# Mutating a minibinder against a cytosolic protein from Fimbriimonas ginsengisoli

Target sequence: MSISENVLWTLIRKEALGFGFKRQVPVGNYWLDFYCPEAKLCIEVDGEQHLLRADRDVRRDQALLEMGIKTIRVPSLDLFERTSAKVSAHLESITRECEQRSRRLRHEKRFGGER

Starting minibinder sequence: MLSPEELRALTARLFARVQREEGYPLSPAENRAAINIFQFVFRRRAKREGRPPTEEEMVEILRMVLGIYKAQ

Here is the predicted structure of the unmutated complex.
């Protein structure tokens, strides 16, 4: 696990943001860096290779979305440079997505099949 | 209930204590970033629990935040 992945894991593990995450999760033909089952949210830490593989990453993200899994991509450099507000902004974005998606998914389970 | 100024002062005191206990000095820029991350997590937990975190919980959060600087 890279330095940037370790930074993110340290901040989200043990339900630190109120949601459980798992590491290195297999889904179909893909391995997800971090995955929140409650929100069906994947977090990918993108290194320099992301710029070289943008088309592949778009196809991956779309395939996961068709399975009901949304992807947030966090630049590795933003996590490596821990001296900026970018870390807090990413945590805020992740938390917001987890809240919105988990609320929607709970509502669908509670009322979607019976109503 | 602590005012924003009282909370900031308490956070600074607990941060200095935990940093001293952990033995890992941070630059001023790292300190500012760590405090910002702490405040985000603090507010998040307060919202979820419907009450402010206790001092013990604040220390737990501070240790977690300081941990990202030990990993690197």
């Amino acid at each position: 696990m890279s330095i940037s992945e370790n930074v993110l894991w340290t901040l989200i593990r043990k339900e630190a943001l109120g949601f459980g995450f798992k590491r290195q999760v297999p889904v179909g033909n893909y391995w997800l860096d971090f995955y929140c089952p409650e929100a069906k949210l994947c977090i990918e830490v993108d290194g320099e290779q992301h710029l070289l593989r943008a088309d592949r990453d778009v196809r991956r993200d779309q395939a996961l979305l068709e399975m009901g899994i949304k992807t947030i991509r966090v630049p590795s450099l933003d996590l490596f440079e821990r001296t900026s507000a970018k870390v807090s902004a990413h945590l805020e974005s992740i938390t917001r997505e987890c809240e919105q998606r988990s609320r929607r998914l709970r509502h669908e389970k509670r009322f979607g099949g019976e109503r | 209930m602590l005012s924003p100024e009282e909370l900031r002062a308490l956070t600074a005191r607990l941060f200095a204590r935990v940093q001293r206990e952990e033995g890992y000095p941070l630059s001023p820029a790292e300190n500012r970033a760590a405090i910002n991350i702490f405040q985000f997590v603090f507010r998040r937990r307060a919202k979820r629990e419907g009450r402010p975190p206790t001092e013990e919980e604040m220390v737990e959060i501070l240790r977690m935040v300081l941990g990202i600087y030990k990993a690197q």

None of these binders has been made or tested; all structures and outcomes are computed.

## Step 1: E30L and R45N

The model's output for E30L with R45N is impaired binding to the target. Both positions lie on the binder's helix 2, where E30 only grazes target T83 and R45 grazes target A16. With both charges removed, the binder can no longer be placed reliably. Such light contacts do not explain the loss, and neither mutation can be singled out. The starting design remains the running best.

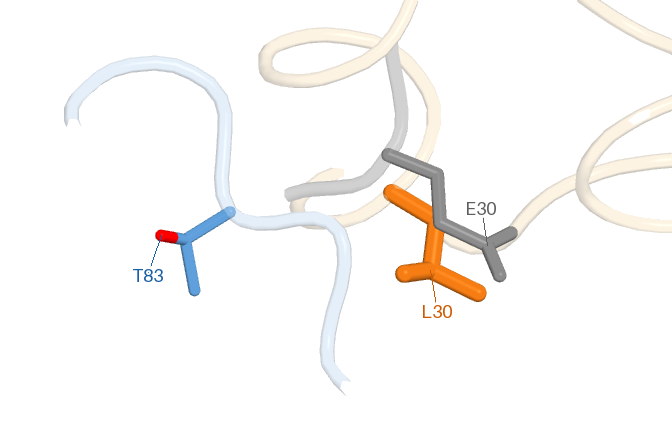
E30L beside target T83, with the old side chain in gray, the new one in orange and the target in blue. Only one of the repeated predictions is pictured each time, with dashes for its possible hydrogen bonds; some don't hold up in repeat predictions, and the text doesn't count them.

## Step 2: I37P

For I37P, the predicted verdict is a loss. I37, in the middle of binder helix 2, rests against target V87, whereas the mutant has no dependable docking position. Proline lacks the backbone NH that a helix needs for hydrogen bonding, so it probably distorts the helix as well as removing a hydrophobic contact.

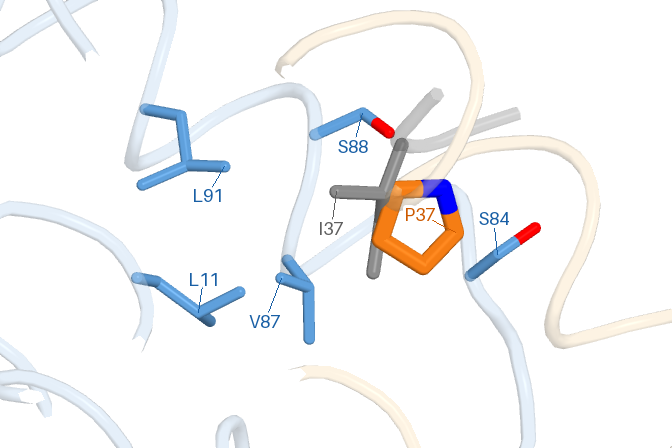
I37P among target L11, S84, V87, S88 and L91.

## Step 3: A71L

Next is A71L, and the predicted call is enhanced binding. A71, at the end of binder helix 3, has no lasting contact with the target. Leucine reaches target N6 and V7, and its backbone hydrogen-bonds to target R82. A longer side chain may help this end of the helix settle, though these particular contacts need not be the cause. A71L joins the running best.

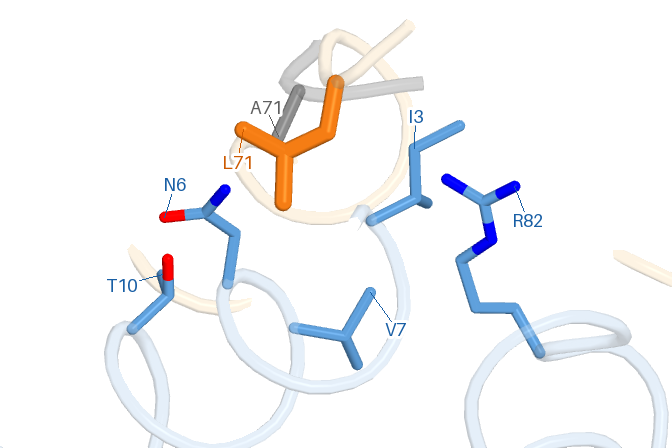
A71L near target I3, N6, V7, T10 and R82.

## Step 4: R45D and L71F

Introduced together, R45D and L71F are a predicted setback. Neither new residue holds steadily to the target, so the leucine's contacts disappear. Binder R44 also lets go of target T95 and E99. Target R82 loses its hydrogen bond with the backbone of binder I68 and engages binder Y24 and E30. The rigid ring may fit poorly, or the reversed charge may disturb neighboring R44; the pair cannot tell us which.

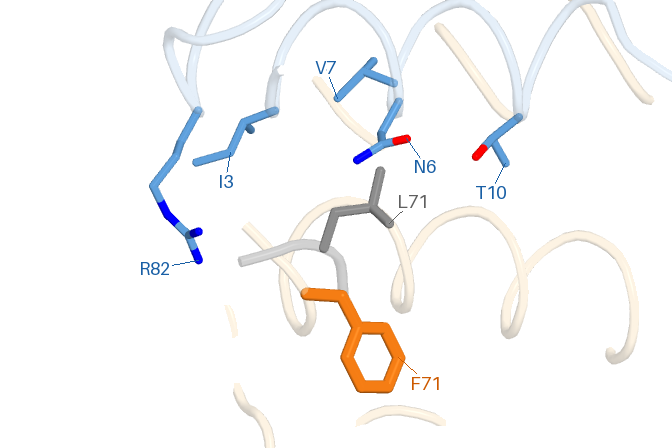
L71F with target I3, N6, V7, T10 and R82.

## Step 5: Y69D

When introduced into this binder, Y69D greatly impairs predicted binding. Y69, on helix 3, lies against target R82 and hydrogen-bonds to its backbone. With aspartate, no convincing complex emerges. A negative charge might seem a natural partner for arginine, but the short side chain probably cannot replace tyrosine's reach and broad aromatic face.

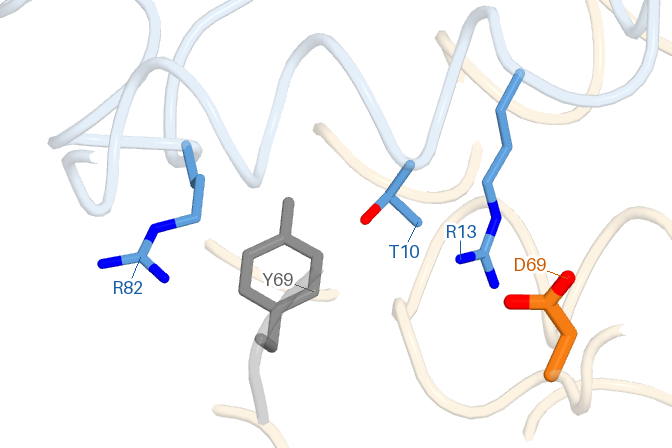
Y69D laid onto the earlier design's pose, near target T10, R13 and R82.

## Step 6: I68M

For I68M, the model returns impaired binding. I68, on binder helix 3, nestles among target V7, T10, L11 and R82, with a backbone hydrogen bond to R82. The methionine variant's placement is uncertain. Both residues are hydrophobic, which suggests that this patch prefers isoleucine's compact, branched shape to a long, flexible one.

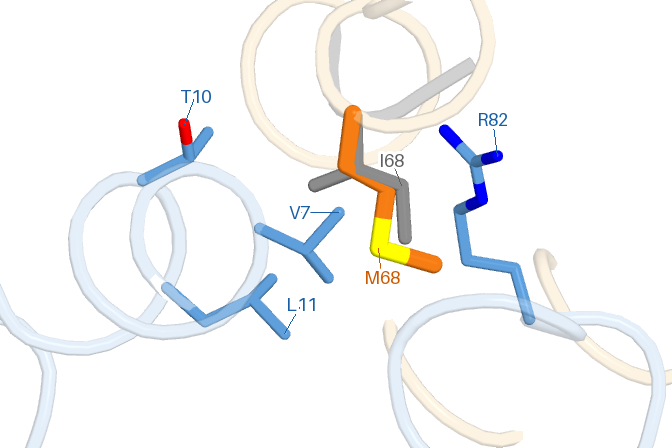
I68M among target V7, T10, L11 and R82.

## Step 7: L71K

The computed verdict on L71K is neutral. Lysine keeps none of the leucine's steady contacts with target N6, V7 and R82, yet the design fares about the same. Those contacts therefore cannot fully explain the gain in step 3. Leucine stays in the running best.

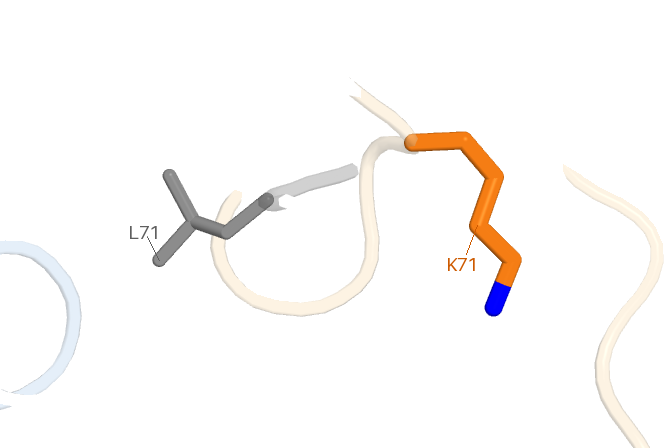
L71K, with the old binder laid onto the new pose and no target residue near enough to draw.

## Step 8: F40V

We turn to F40V, which is predicted to enhance binding greatly. On binder helix 2, F40 contacts target L17, L91 and E92. Valine keeps L91 and E92 and trades L17 for target S88. Around it, binder I37 gains contact with target S88, binder R43 forms a salt bridge with target E92, and binder R48 settles against target G18. A plausible reading is that the bulky ring holds the helix off the surface, and valine lets it seat better. F40V is carried forward.

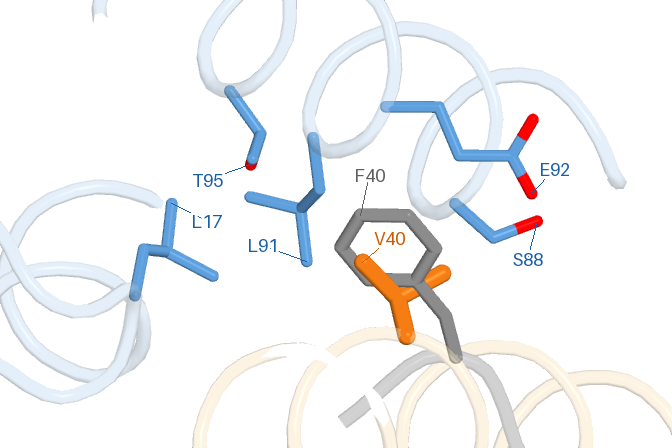
F40V facing target L17, S88, L91, E92 and T95.

## Step 9: R48S and Y69D

Introduced into this binder, R48S and Y69D are a large setback for predicted binding. Beforehand, binder R48 contacts target G18 and binder Y69 contacts target R82, each hydrogen-bonding to its partner's backbone. Afterward, the model cannot settle on a bound arrangement. Y69D alone does similar damage in step 5, so it is the likely cause, and the effect of R48S stays unknown.

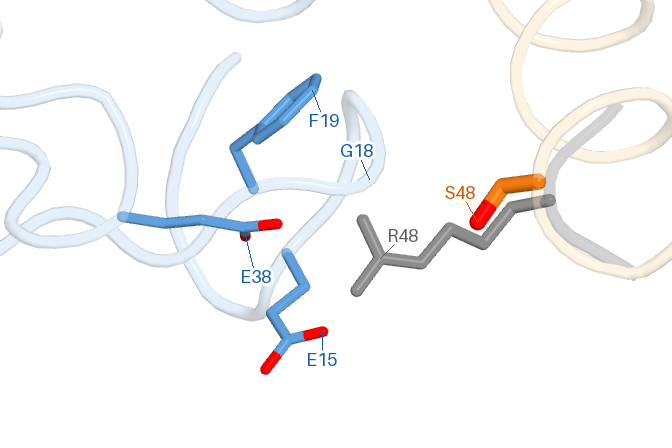
R48S laid onto the earlier design's pose, near target E15, G18, F19 and E38.

## Step 10: R44P and R48L

When introduced together, R44P and R48L impair modelled binding. Binder R44 spans target L17, T95 and E99, hydrogen-bonding to the L17 backbone and pairing with the charge of E99. Proline retains only the packing against L17. Binder L48 loses the arginine's hold on target G18 and merely brushes target E15.

Elsewhere, binder I37 and M64 leave target L11 and binder K47 parts from target E99, although binder Y24 and E30 pick up target R82. Such widespread shifts would fit a proline disturbing helix 2, but neither mutation is isolated here.

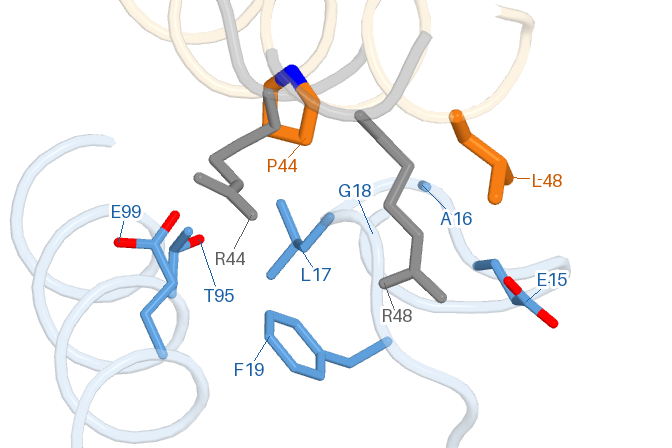
R44P and R48L with target E15, L17, G18, T95 and E99.

## Step 11: I68L

The model's output for I68L is severely impaired binding. Leucine still contacts target V7, T10 and L11 and keeps the backbone hydrogen bond to target R82. However, it no longer lies against R82, and binder M64 loses target L11. These changes look modest for so large an effect. Together with step 6, they suggest that branching next to the backbone, as in isoleucine, matters here.

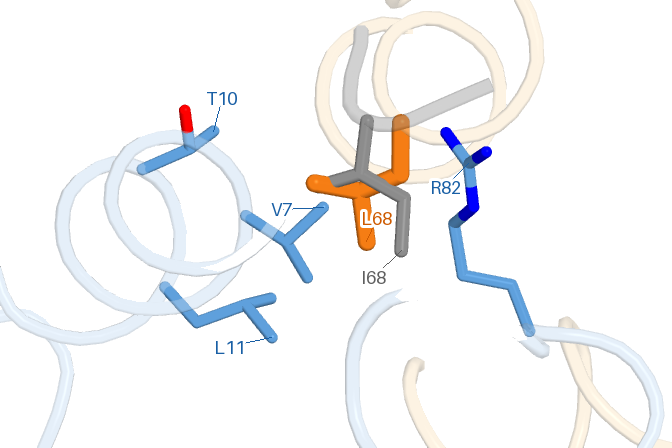
I68L among target V7, T10, L11 and R82.

## Step 12: R48V

For R48V, the predicted verdict is neutral. Valine gives up the hydrogen bond to the backbone of target G18 and only skims that residue, while binder R44 gains contact with target F19. Either the arginine contributes little or the new contact compensates. The running best keeps R48.

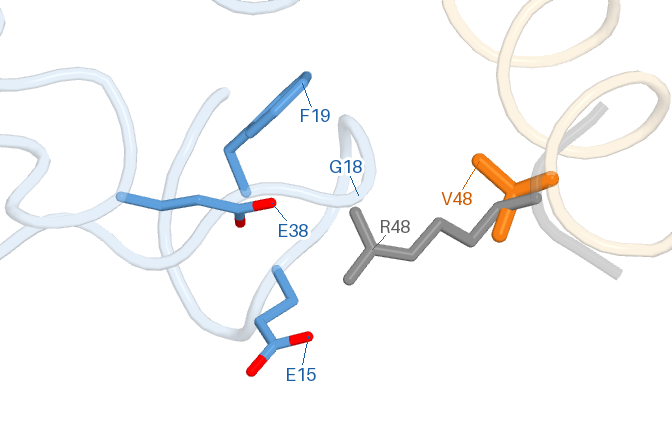
R48V near target E15, G18, F19 and E38.

## Step 13: E30Q

Now consider E30Q, where the predicted call is reduced binding. Binder E30 leans on target T83, but glutamine hardly reaches it, and binder V40 loses contact with target L91. The two side chains are nearly the same size, so the negative charge may be what matters, perhaps because target R82 is nearby.

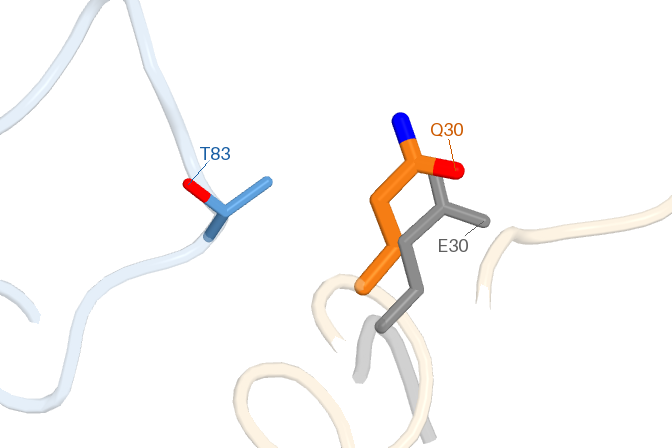
E30Q beside target T83.

## Step 14: I68M

Introduced into a binder that now carries V40, I68M is a predicted setback. This time the complex can be inspected. Methionine keeps target V7, L11 and R82, along with the backbone hydrogen bond, but loses target T10. Binder A29 also slips away from target T83. The preference for isoleucine thus holds with either residue tried at position 40.

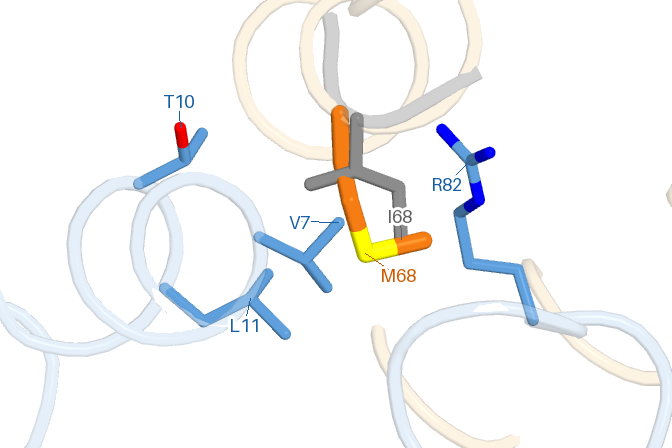
I68M with target V7, T10, L11 and R82.

## Step 15: E30M and R48Q

When introduced together, E30M and R48Q sharply impair predicted binding. Binder M30 still contacts target T83. Binder Q48 keeps the hydrogen bond to the backbone of target G18 but not the packing, and binder A29 loses target T83. These shifts hardly explain the size of the drop. Steps 12 and 13 make the lost charge at position 30 the stronger suspect, though neither mutation is tried alone.

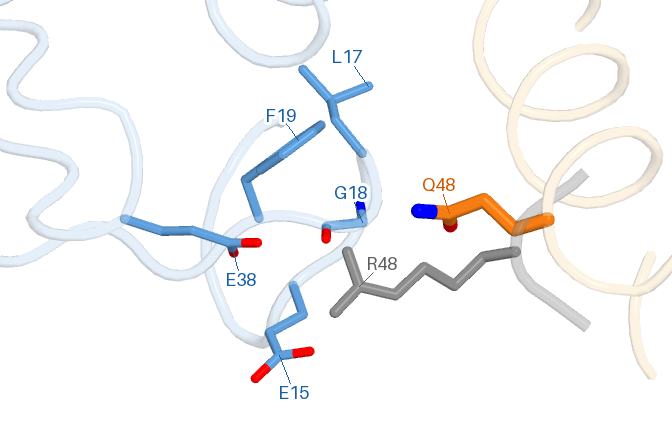
R48Q near target E15, L17, G18, F19 and E38.

## Step 16: R44E

For R44E, the model reports essentially unaltered binding. Glutamate still lies against target L17 and T95, but the hydrogen bond to the L17 backbone goes, and the salt bridge with target E99 becomes a close approach of like charges. That salt bridge apparently adds little, as is common for ion pairs exposed to water. R44 is retained.

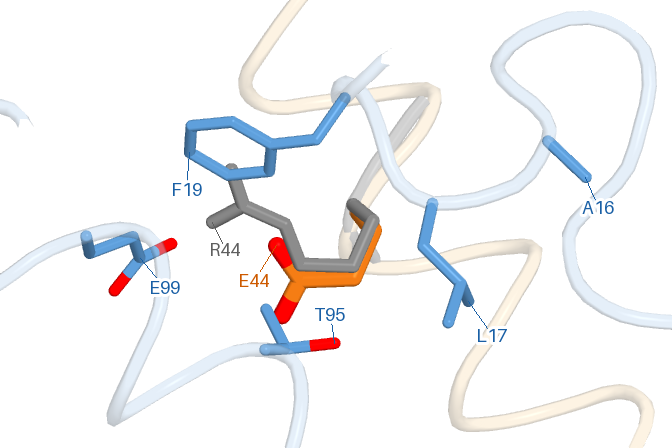
R44E with target A16, L17, F19, T95 and E99.

## Step 17: V41I and Q72I

The computed verdict on V41I with Q72I is a gain. On binder helix 2, V41 lightly touches target A16 and L17, and isoleucine adds an equally faint contact with target L11. At the binder's C-terminus, Q72 only grazes target I3, whereas I72 sits against target F80 and R82. Target R82 also gains a hydrogen bond with binder Y24 and a salt bridge with binder E30.

In exchange, binder I37 loses target L11, binder R48 lifts off target G18, and binder I68 loses its backbone hydrogen bond to target R82. Hydrophobic cover for target F80 is a reasonable explanation, but the credit belongs to the pair. Both mutations are kept.

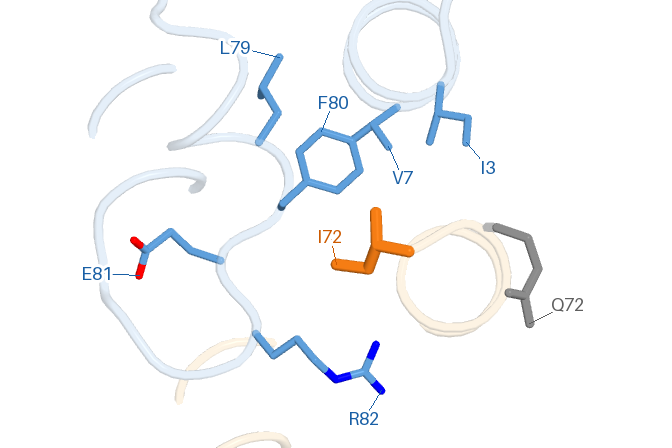
Q72I, with the old binder laid onto the new pose, near target I3, V7, F80 and R82.

## What this target wants from a binder

The best design overall carries F40V, V41I, A71L and Q72I. It is predicted to bind far better than the start, and its interface is modelled with confidence.

Final sequence: MLSPEELRALTARLFARVQREEGYPLSPAENRAAINIFQVIFRRRAKREGRPPTEEEMVEILRMVLGIYKLI

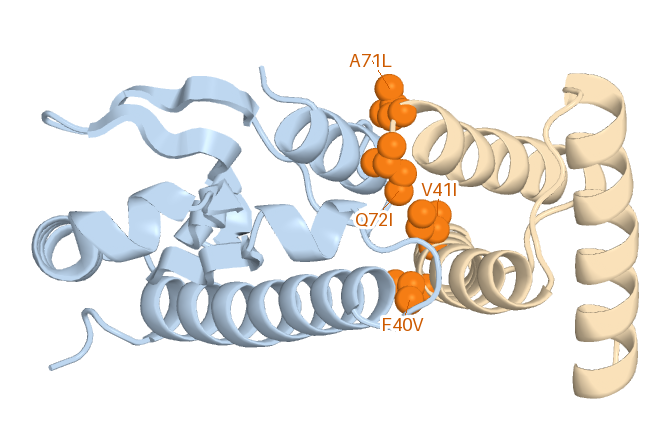
The whole final complex, with the target in pale blue, the binder in pale orange and the side chains that differ from the start as orange spheres.

The predictions favor a binder that surrounds the target loop from F80 to T83. That means tyrosine at binder position 69 against target R82, glutamate at 30 to pair with that arginine, and binder Y24 to hydrogen-bond to it, while the small binder residues A29 and A33 lie over target T83. Isoleucine at binder position 72 covers target F80 and is favored in combination with isoleucine at 41.

Against the target's helices, the predictions favor nonpolar side chains of a particular shape. Binder position 68 calls for isoleucine against target V7, T10 and L11. Isoleucine at 37 suits target V87 and S88, and valine at 40 does much better than phenylalanine against target L91 and E92. There is more freedom at binder position 71, where lysine matches leucine, and at 44 and 48, which tolerate glutamate and valine respectively.

The changes to avoid, on these predictions, are aspartate at binder position 69, leucine or methionine at 68, a bulky ring at 40, loss of the negative charge at 30, and proline within helix 2.